Mutating a minibinder against a DUF1801 domain-containing protein

The target is a DUF1801 domain-containing protein from Pseudomonadota.

Target sequence: MRSKLLSLRELIYRTAAETDGVGGLEETLKWGEPAYLTTNKSGSTIRLGWKKSAPSQCALYFHCQTNLIETFRTLFPNEFKFEGNRAIVFEEVAPLPMDSLAFCIAAALTYHHNKAVSRKVC

Starting minibinder sequence: SALARFYRRFLRAGKPREGLREWPKFEAIFVRIRDAGQLSREGFALMDEMQVVEDELIDALAAQEAAQ

Predicted starting complex, target first:
């Protein structure tokens, strides 16, 4: 599981570096899990978590006020396992779909710069 | 929720730093319940609501610090 969490973390930083307008990330803790905030306020928070109650799984969490999970479910209906309107869930043993994940991460990191995206009430 | 109203009182009082100082105690309770697999659907919904409240406190603190 550590290797997959590190791969997801690396993908978050790589996607930030490759996406215009994002700039730097702050890594902090939210709900005891690493969270990634754009220092220039370009995007919404991404949280990365190991599911201790389901230890074969980890997840990327997106802010509930965004429409991101709804959008990703529409765009990638067969590429990800989604949990509610909060998460993309990954199995430890499954390969990561890196290109589709990079899209989702970039969308979150540019969320506030993309004025066409509506907020949801949580 | 009553928890959201409690923390929003810090916002109305202009005391977001004090609200954020209290936040880790509440957060730790949710983390413990979640990690034990015992957080209900209602508990996750409350967690989602409280993310909004935390952002409000953080934004208010940043605005106060920028005004100094």
């Amino acid at each position: 599981m550590r290797s997959k969490l590190l791969s997801l973390r690396e993908l978050i930083y790589r996607t930030a570096a490759e996406t215009d307008g994002v700039g730097g990330l702050e890594e902090t803790l939210k709900w005891g899990e690493p969270a990634y905030l754009t220092t220039n306020k370009s995007g919404s928070t991404i949280r990365l978590g190991w599911k201790k109650s389901a230890p074969s799984q980890c997840a990327l969490y997106f802010h509930c006020q965004t429409n991101l999970i709804e959008t990703f479910r529409t765009l990638f209906p067969n590429e990800f396992k989604f949990e509610g309107n909060r998460a993309i869930v990954f199995e430890e043993v499954a390969p990561l779909p890196m290109d589709s994940l990079a899209f989702c991460i970039a969308a979150a990191l540019t969320y506030h710069h993309n004025k066409a995206v509506s907020r949801k009430v949580c | 929720s009553a928890l959201a109203r409690f923390y929003r009182r810090f916002l109305r009082a202009g005391k977001p730093r004090e609200g954020l100082r209290e936040w880790p105690k509440f957060e730790a309770i949710f983390v413990r319940i979640r990690d034990a697999g015992q957080l209900s659907r209602e508990g996750f919904a409350l967690m989602d609501e409280m993310q909004v409240v935390e952002d409000e406190l953080i934004d208010a603190l940043a605005a106060q610090e920028a005004a100094q």

Every structure here is a computed model, and every binding outcome is a prediction, not a measurement.

The first step changes F to M at position 26, on the binder's second helix, where the phenylalanine rests against the target's W31. With this mutation, predicted affinity rises over the starting design. The methionine also lies against W31, while the binder's Q51 eases away from it. A flexible side chain may fit the tryptophan better than a rigid ring does. The M26 variant becomes the incumbent, the best design so far and the base for the next mutation.

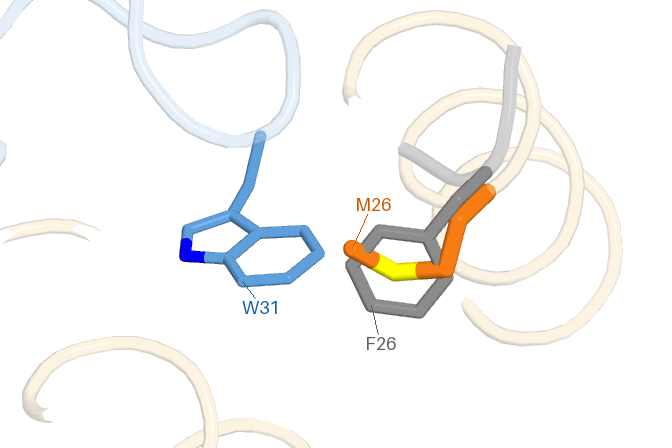
F to M at position 26 beside target W31, with the old side chain in gray, the new one in orange and the target in blue. Dashes in these pictures mark polar contacts in a single prediction; the discussion ignores those that don't recur across predictions.

Step two changes F to Q at position 44, on the third helix, where the ring leans on the target's R86. The predicted consequence for complex formation is a large loss. The model cannot place this variant with confidence, so its contacts are unknown. An aromatic ring offers arginine a broad, flat surface, which glutamine probably cannot replace. F44 stays.

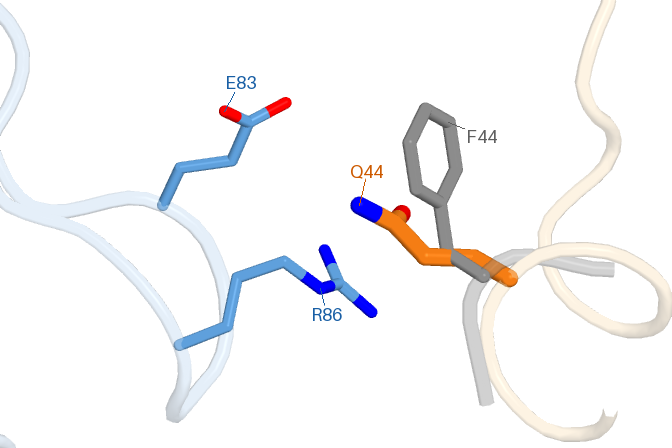
F to Q at position 44, overlaid on the incumbent's pose, with target E83 and R86.

Step three changes F to V at position 30, another second-helix residue in contact with the target's W31. If the binder acquires this mutation, the complex is expected to be far less stable than the incumbent's. Valine still reaches W31, but it likely covers less of the ring, and its branched shape is less at home in a helix. F30 is kept.

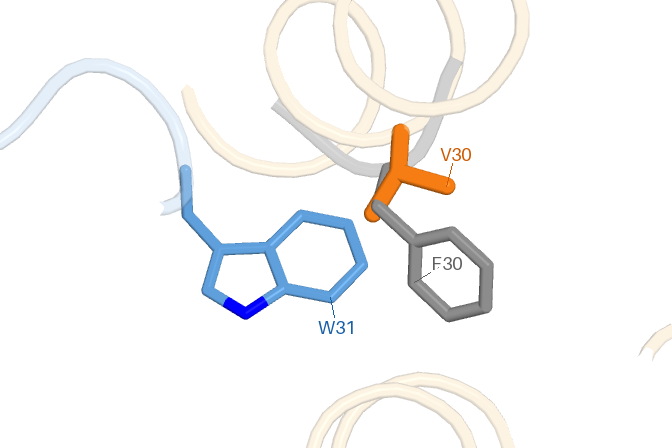
F to V at position 30, with target W31.

Step four changes D to E at position 48. This third-helix aspartate sits against the target's C64 and forms a salt bridge with its R86. Compared with the incumbent, the predicted outcome is a large loss. No reliable arrangement of the complex emerges. Since the charge is unchanged, the extra length of glutamate is a plausible cause. The mutation is dropped.

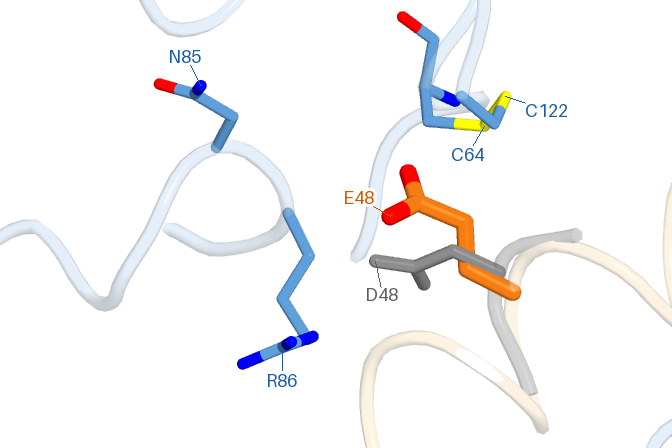
D to E at position 48, overlaid on the incumbent's pose, with target C64, N85, R86 and C122.

Step five changes Q to D at position 51, on the third helix, where the glutamine only grazes the target's W31, R47 and H63. As far as predicted binding goes, the mutation is beneficial. The aspartate makes a hydrogen bond to W31. A carboxylate is a good partner for the NH of a tryptophan ring, and its charge may also suit the nearby R47. The incumbent now carries M26 and D51.

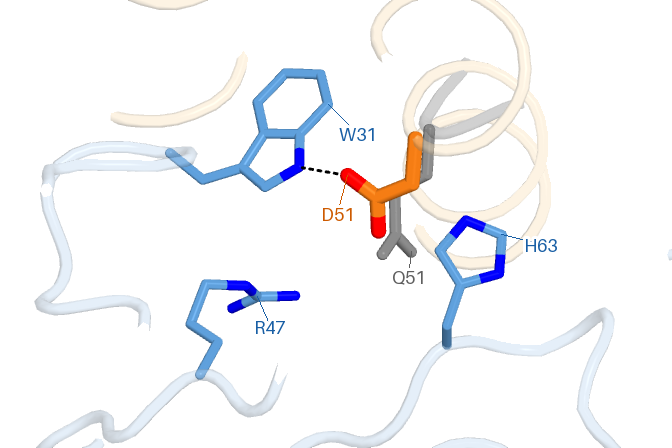
Q to D at position 51, with target W31, R47 and H63.

Step six changes F to Y at position 30, adding a hydroxyl to the ring that meets the target's W31. Placed in the incumbent, this appears strongly unfavorable to modeled binding. Tyrosine keeps the W31 contact, while the binder's D55 trades a hydrogen bond with target H63 for a salt bridge with target K30. The contacts do not explain so large a drop, though the hydroxyl may be hard to fit into a snug, nonpolar spot. F30 remains.

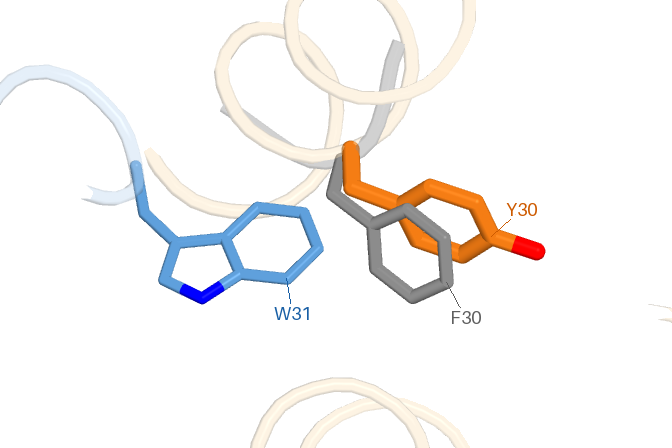
F to Y at position 30, with target W31.

Step seven changes D to R at position 35, where the second-helix aspartate lies against the target's K52 and forms a salt bridge with it. With this mutation, predicted affinity falls sharply. The model finds no dependable binding pose. Reversing the charge presumably turns attraction to the lysine into repulsion, and the incumbent keeps D35.

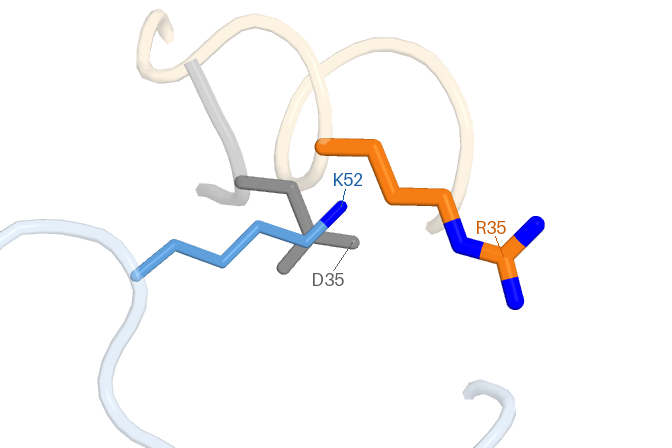
D to R at position 35, with target K52.

Step eight changes V to Y at position 52, a third-helix site that touches the target's Q65. The computed effect on complex formation is a loss. Tyrosine reaches the target's H63, Q65 and R119 and hydrogen bonds to Q65. Its binder neighbors gain some contacts too, but D48 loses its salt bridge to target R86, and D55 its hydrogen bond to target H63. The bulky ring may shift the interface in a way that costs more than the new contacts repay. V52 stays.

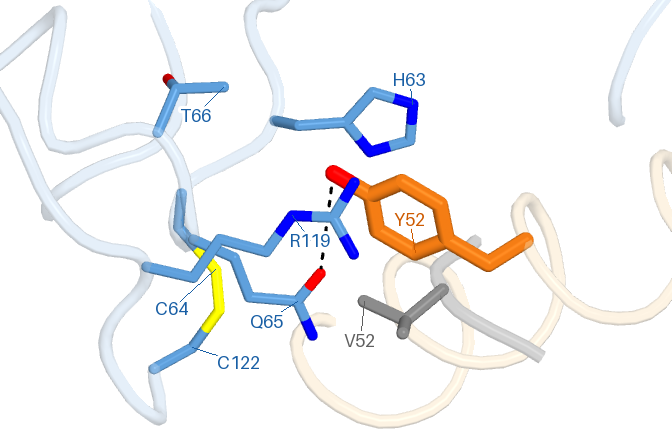
V to Y at position 52, with target H63, C64, Q65, T66, R119 and C122.

Step nine changes M to S at position 47, where the methionine reaches from the third helix to the target's W31. Should the binder take on this mutation, the complex is predicted to be much less stable. The variant has no well-defined placement on the target. Small, polar serine would likely leave a gap in the nonpolar surface around the tryptophan. M47 is retained.

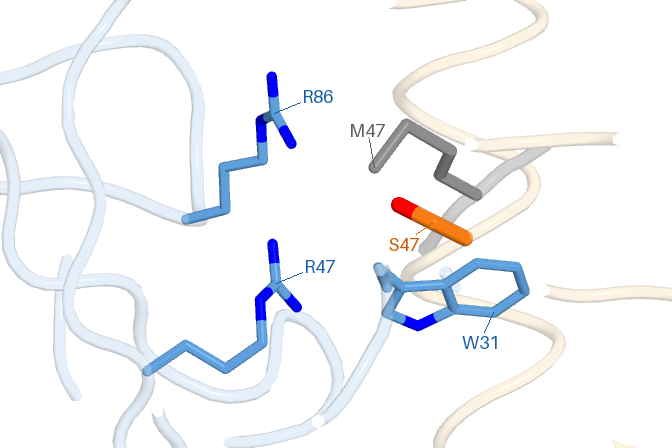
M to S at position 47, with target W31, R47 and R86.

Step ten changes F to M at position 30, again replacing the ring beside the target's W31. Against the incumbent, the predicted result is a loss, though a milder one than with valine or tyrosine. Methionine holds the W31 contact and the binder's W23 joins it there, while among other shifts the binder's D48 and D55 lose their links to target R86 and H63, respectively. Together, the three substitutions suggest a site that wants a large, wholly nonpolar side chain, ideally a flat one. The incumbent is unchanged.

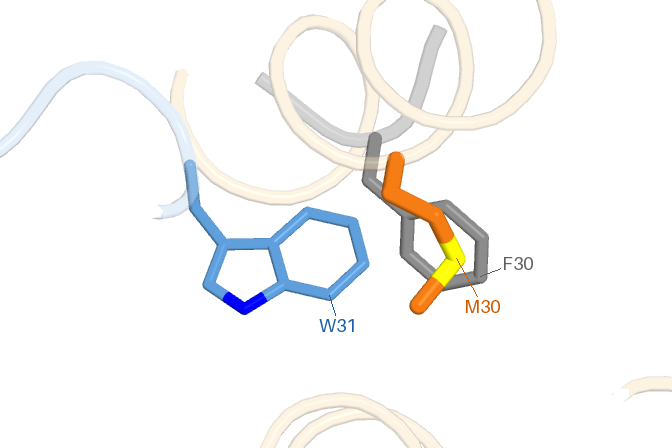
F to M at position 30, with target W31.

Step eleven repeats D to E at position 48, now in a binder that carries D51. The aspartate at 48 still touches the target's C64 and pairs with its R86. For predicted binding, the mutation is highly detrimental. This time there is a pose to inspect: glutamate stays against C64 but makes no salt bridge to R86, and the binder's D55 switches from target H63 to K30. The longer side chain seems to fit poorly with either residue at position 51, and D48 stays.

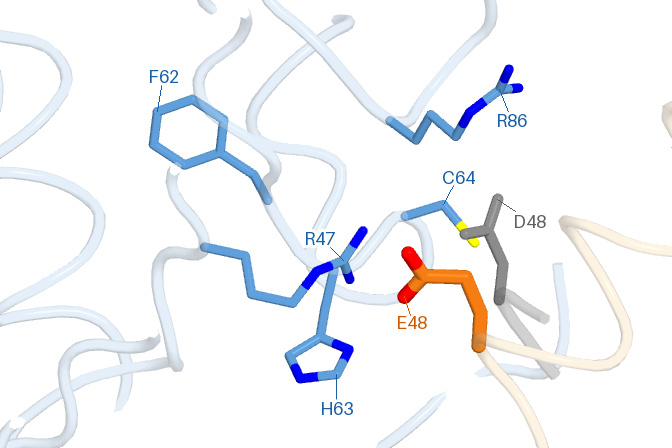
D to E at position 48, with target R47, F62, H63, C64 and R86.

Step twelve changes E to D at position 27. This second-helix glutamate lies along the target's W31 and hydrogen bonds to its backbone. In the incumbent, the mutation looks very unfavorable to computed binding. Aspartate keeps both interactions, and the binder's D51 even gains a salt bridge to target R47, so the contacts do not account for the result. Perhaps the shorter side chain makes its bond only under strain, or supports the helix less well. E27 is kept.

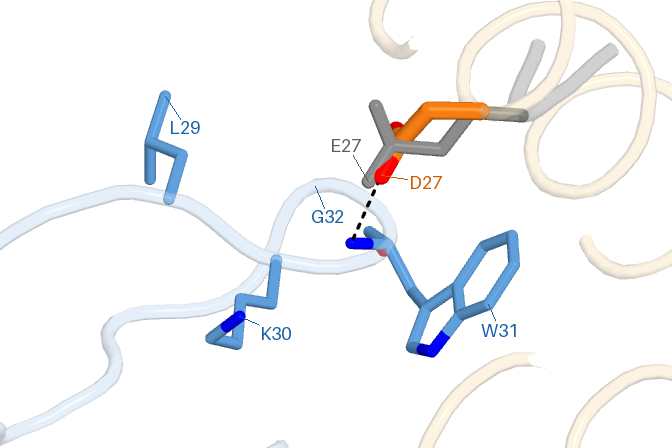
E to D at position 27, with target L29, K30, W31 and G32.

Step thirteen changes E to K at position 27, replacing the same partner of the target's W31 backbone. With lysine there, predicted affinity drops steeply. The model does not settle on a trustworthy complex. Lysine cannot accept a hydrogen bond as glutamate does, and it may be repelled by the target's K30. Read alongside the aspartate result, this suggests that both length and charge matter, and E27 again stays.

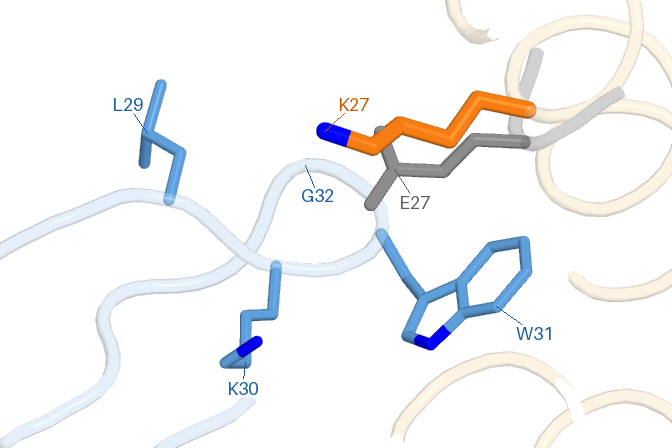
E to K at position 27, with target L29, K30, W31 and G32.

Step fourteen changes D to L at position 51, where the aspartate hydrogen bonds to the target's W31. The predicted consequence for the complex is a heavy loss. Leucine nestles against the target's K30, W31 and H63, and the binder's D48 and D55 find new polar partners, but the bond from position 51 to W31 is gone. Since aspartate also outranks glutamine, this position probably rewards a short, charged hydrogen bond acceptor more than added bulk. D51 remains.

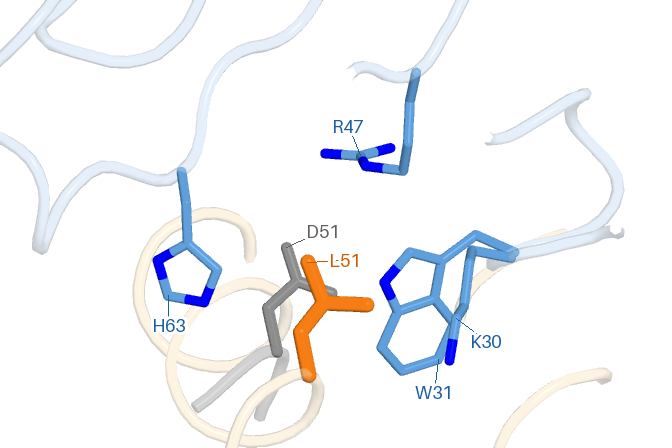
D to L at position 51, with target K30, W31, R47 and H63.

Step fifteen changes R to D at position 41, where the third-helix arginine has no lasting contact with the target. Assuming the binder acquires this mutation, the complex is expected to be more stable. The new aspartate forms a salt bridge with target R86. The binder's D48 gives up its own bridge to R86, settles against target H63, and gains hydrogen bonds to the backbone of target C64 and, through its own backbone, to target Q65. Binder D55 loses its bond to H63. The likely benefit is that an attractive charge replaces a repulsive one near R86, perhaps freeing D48 for other partners. D41 joins M26 and D51 in the incumbent.

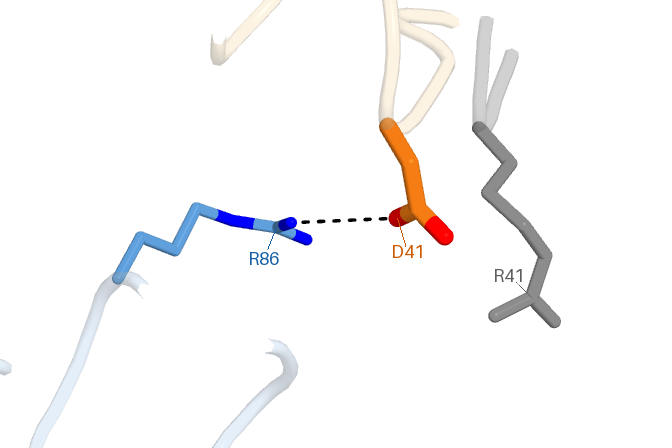
R to D at position 41, with target R86.

Step sixteen changes D to L at position 48, where the aspartate now engages the target's H63, C64 and Q65. Relative to the incumbent, the predicted outcome is a large loss. The variant's position on the target is uncertain. Leucine branches much as aspartate does, but its side chain cannot hydrogen bond to the C64 backbone. Given the glutamate results, the site appears to need a side chain that is both short and polar. D48 is retained.

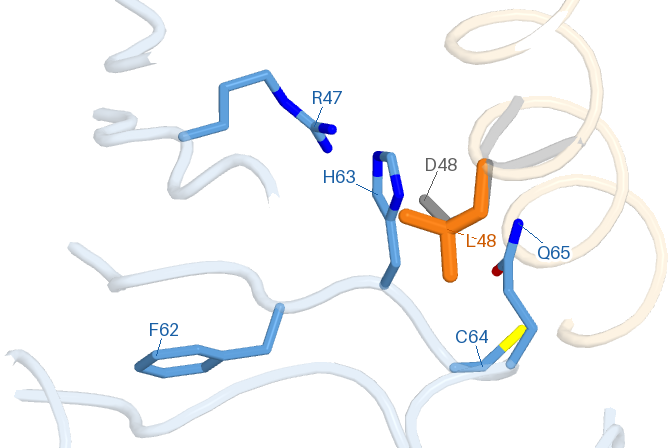
D to L at position 48, overlaid on the incumbent's pose, with target R47, F62, H63, C64 and Q65.

Step seventeen changes R to L at position 34. This second-helix arginine hydrogen bonds to the backbone of target W31 and rests on target E33 in a salt bridge, though it also sits near the like charge of target R47. In terms of predicted binding, the mutation is severely detrimental. Leucine makes only glancing contact with W31 and E33, and the binder's D48 loses its backbone bond to target Q65. The arginine's polar interactions apparently outweigh any repulsion from R47, and R34 stays.

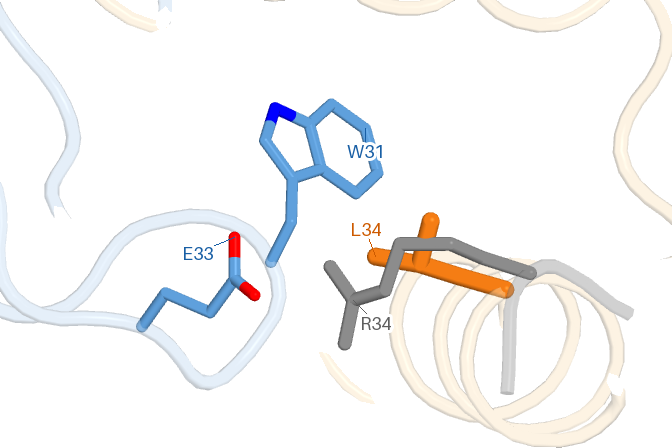
R to L at position 34, with target W31 and E33.

The best design overall is the incumbent from step fifteen, which carries F to M at position 26, R to D at position 41 and Q to D at position 51. It is predicted to bind far better than the starting design, and its interface is modeled with confidence.

Final minibinder sequence: SALARFYRRFLRAGKPREGLREWPKMEAIFVRIRDAGQLSDEGFALMDEMDVVEDELIDALAAQEAAQ

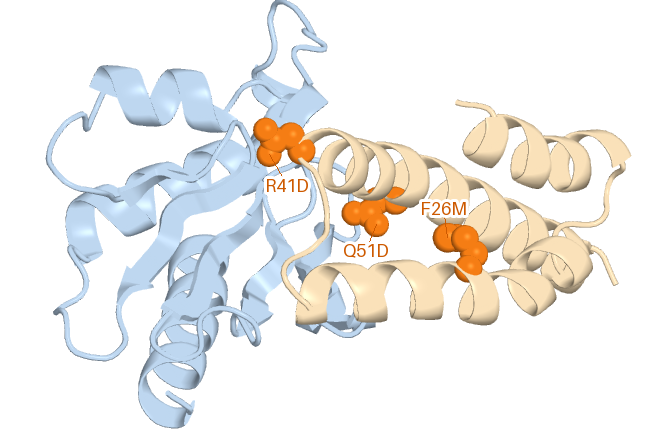
The whole final complex, with the target in pale blue, the binder in pale orange and the mutated side chains M26, D41 and D51 as orange spheres.

The predictions favor a binder that surrounds the target's W31 with nonpolar side chains from two helices: M26, F30, V31, M47 and M50. The fit is specific to each site. Methionine is preferred to phenylalanine at position 26 and to serine at 47, while phenylalanine is the best of those tried at 30. Positions 31 and 50 are untested. Hydrogen bonds hold the same tryptophan from the binder's E27, R34 and D51, which favor a long acid, an arginine and a short acid, respectively.

Around that center, the predictions favor acids facing the target's basic residues, with binder D35 at target K52 and binder D41 at target R86, where the binder's F44 also supplies an aromatic face. In the final model, the binder's E54 and D55 pair with target K30 and its D59 with target K41, though no step tests them. Position 48 favors aspartate, fitted against the target's H63, C64 and Q65.

The models argue against positive charge at binder positions 27, 35 and 41, polar replacements at 30, 44 and 47, leucine in place of the hydrogen bonding residues at 34, 48 and 51, and a bulky ring at 52. They also warn against treating the two acids as interchangeable, since at positions 27 and 48 a difference of one carbon brings a large predicted loss.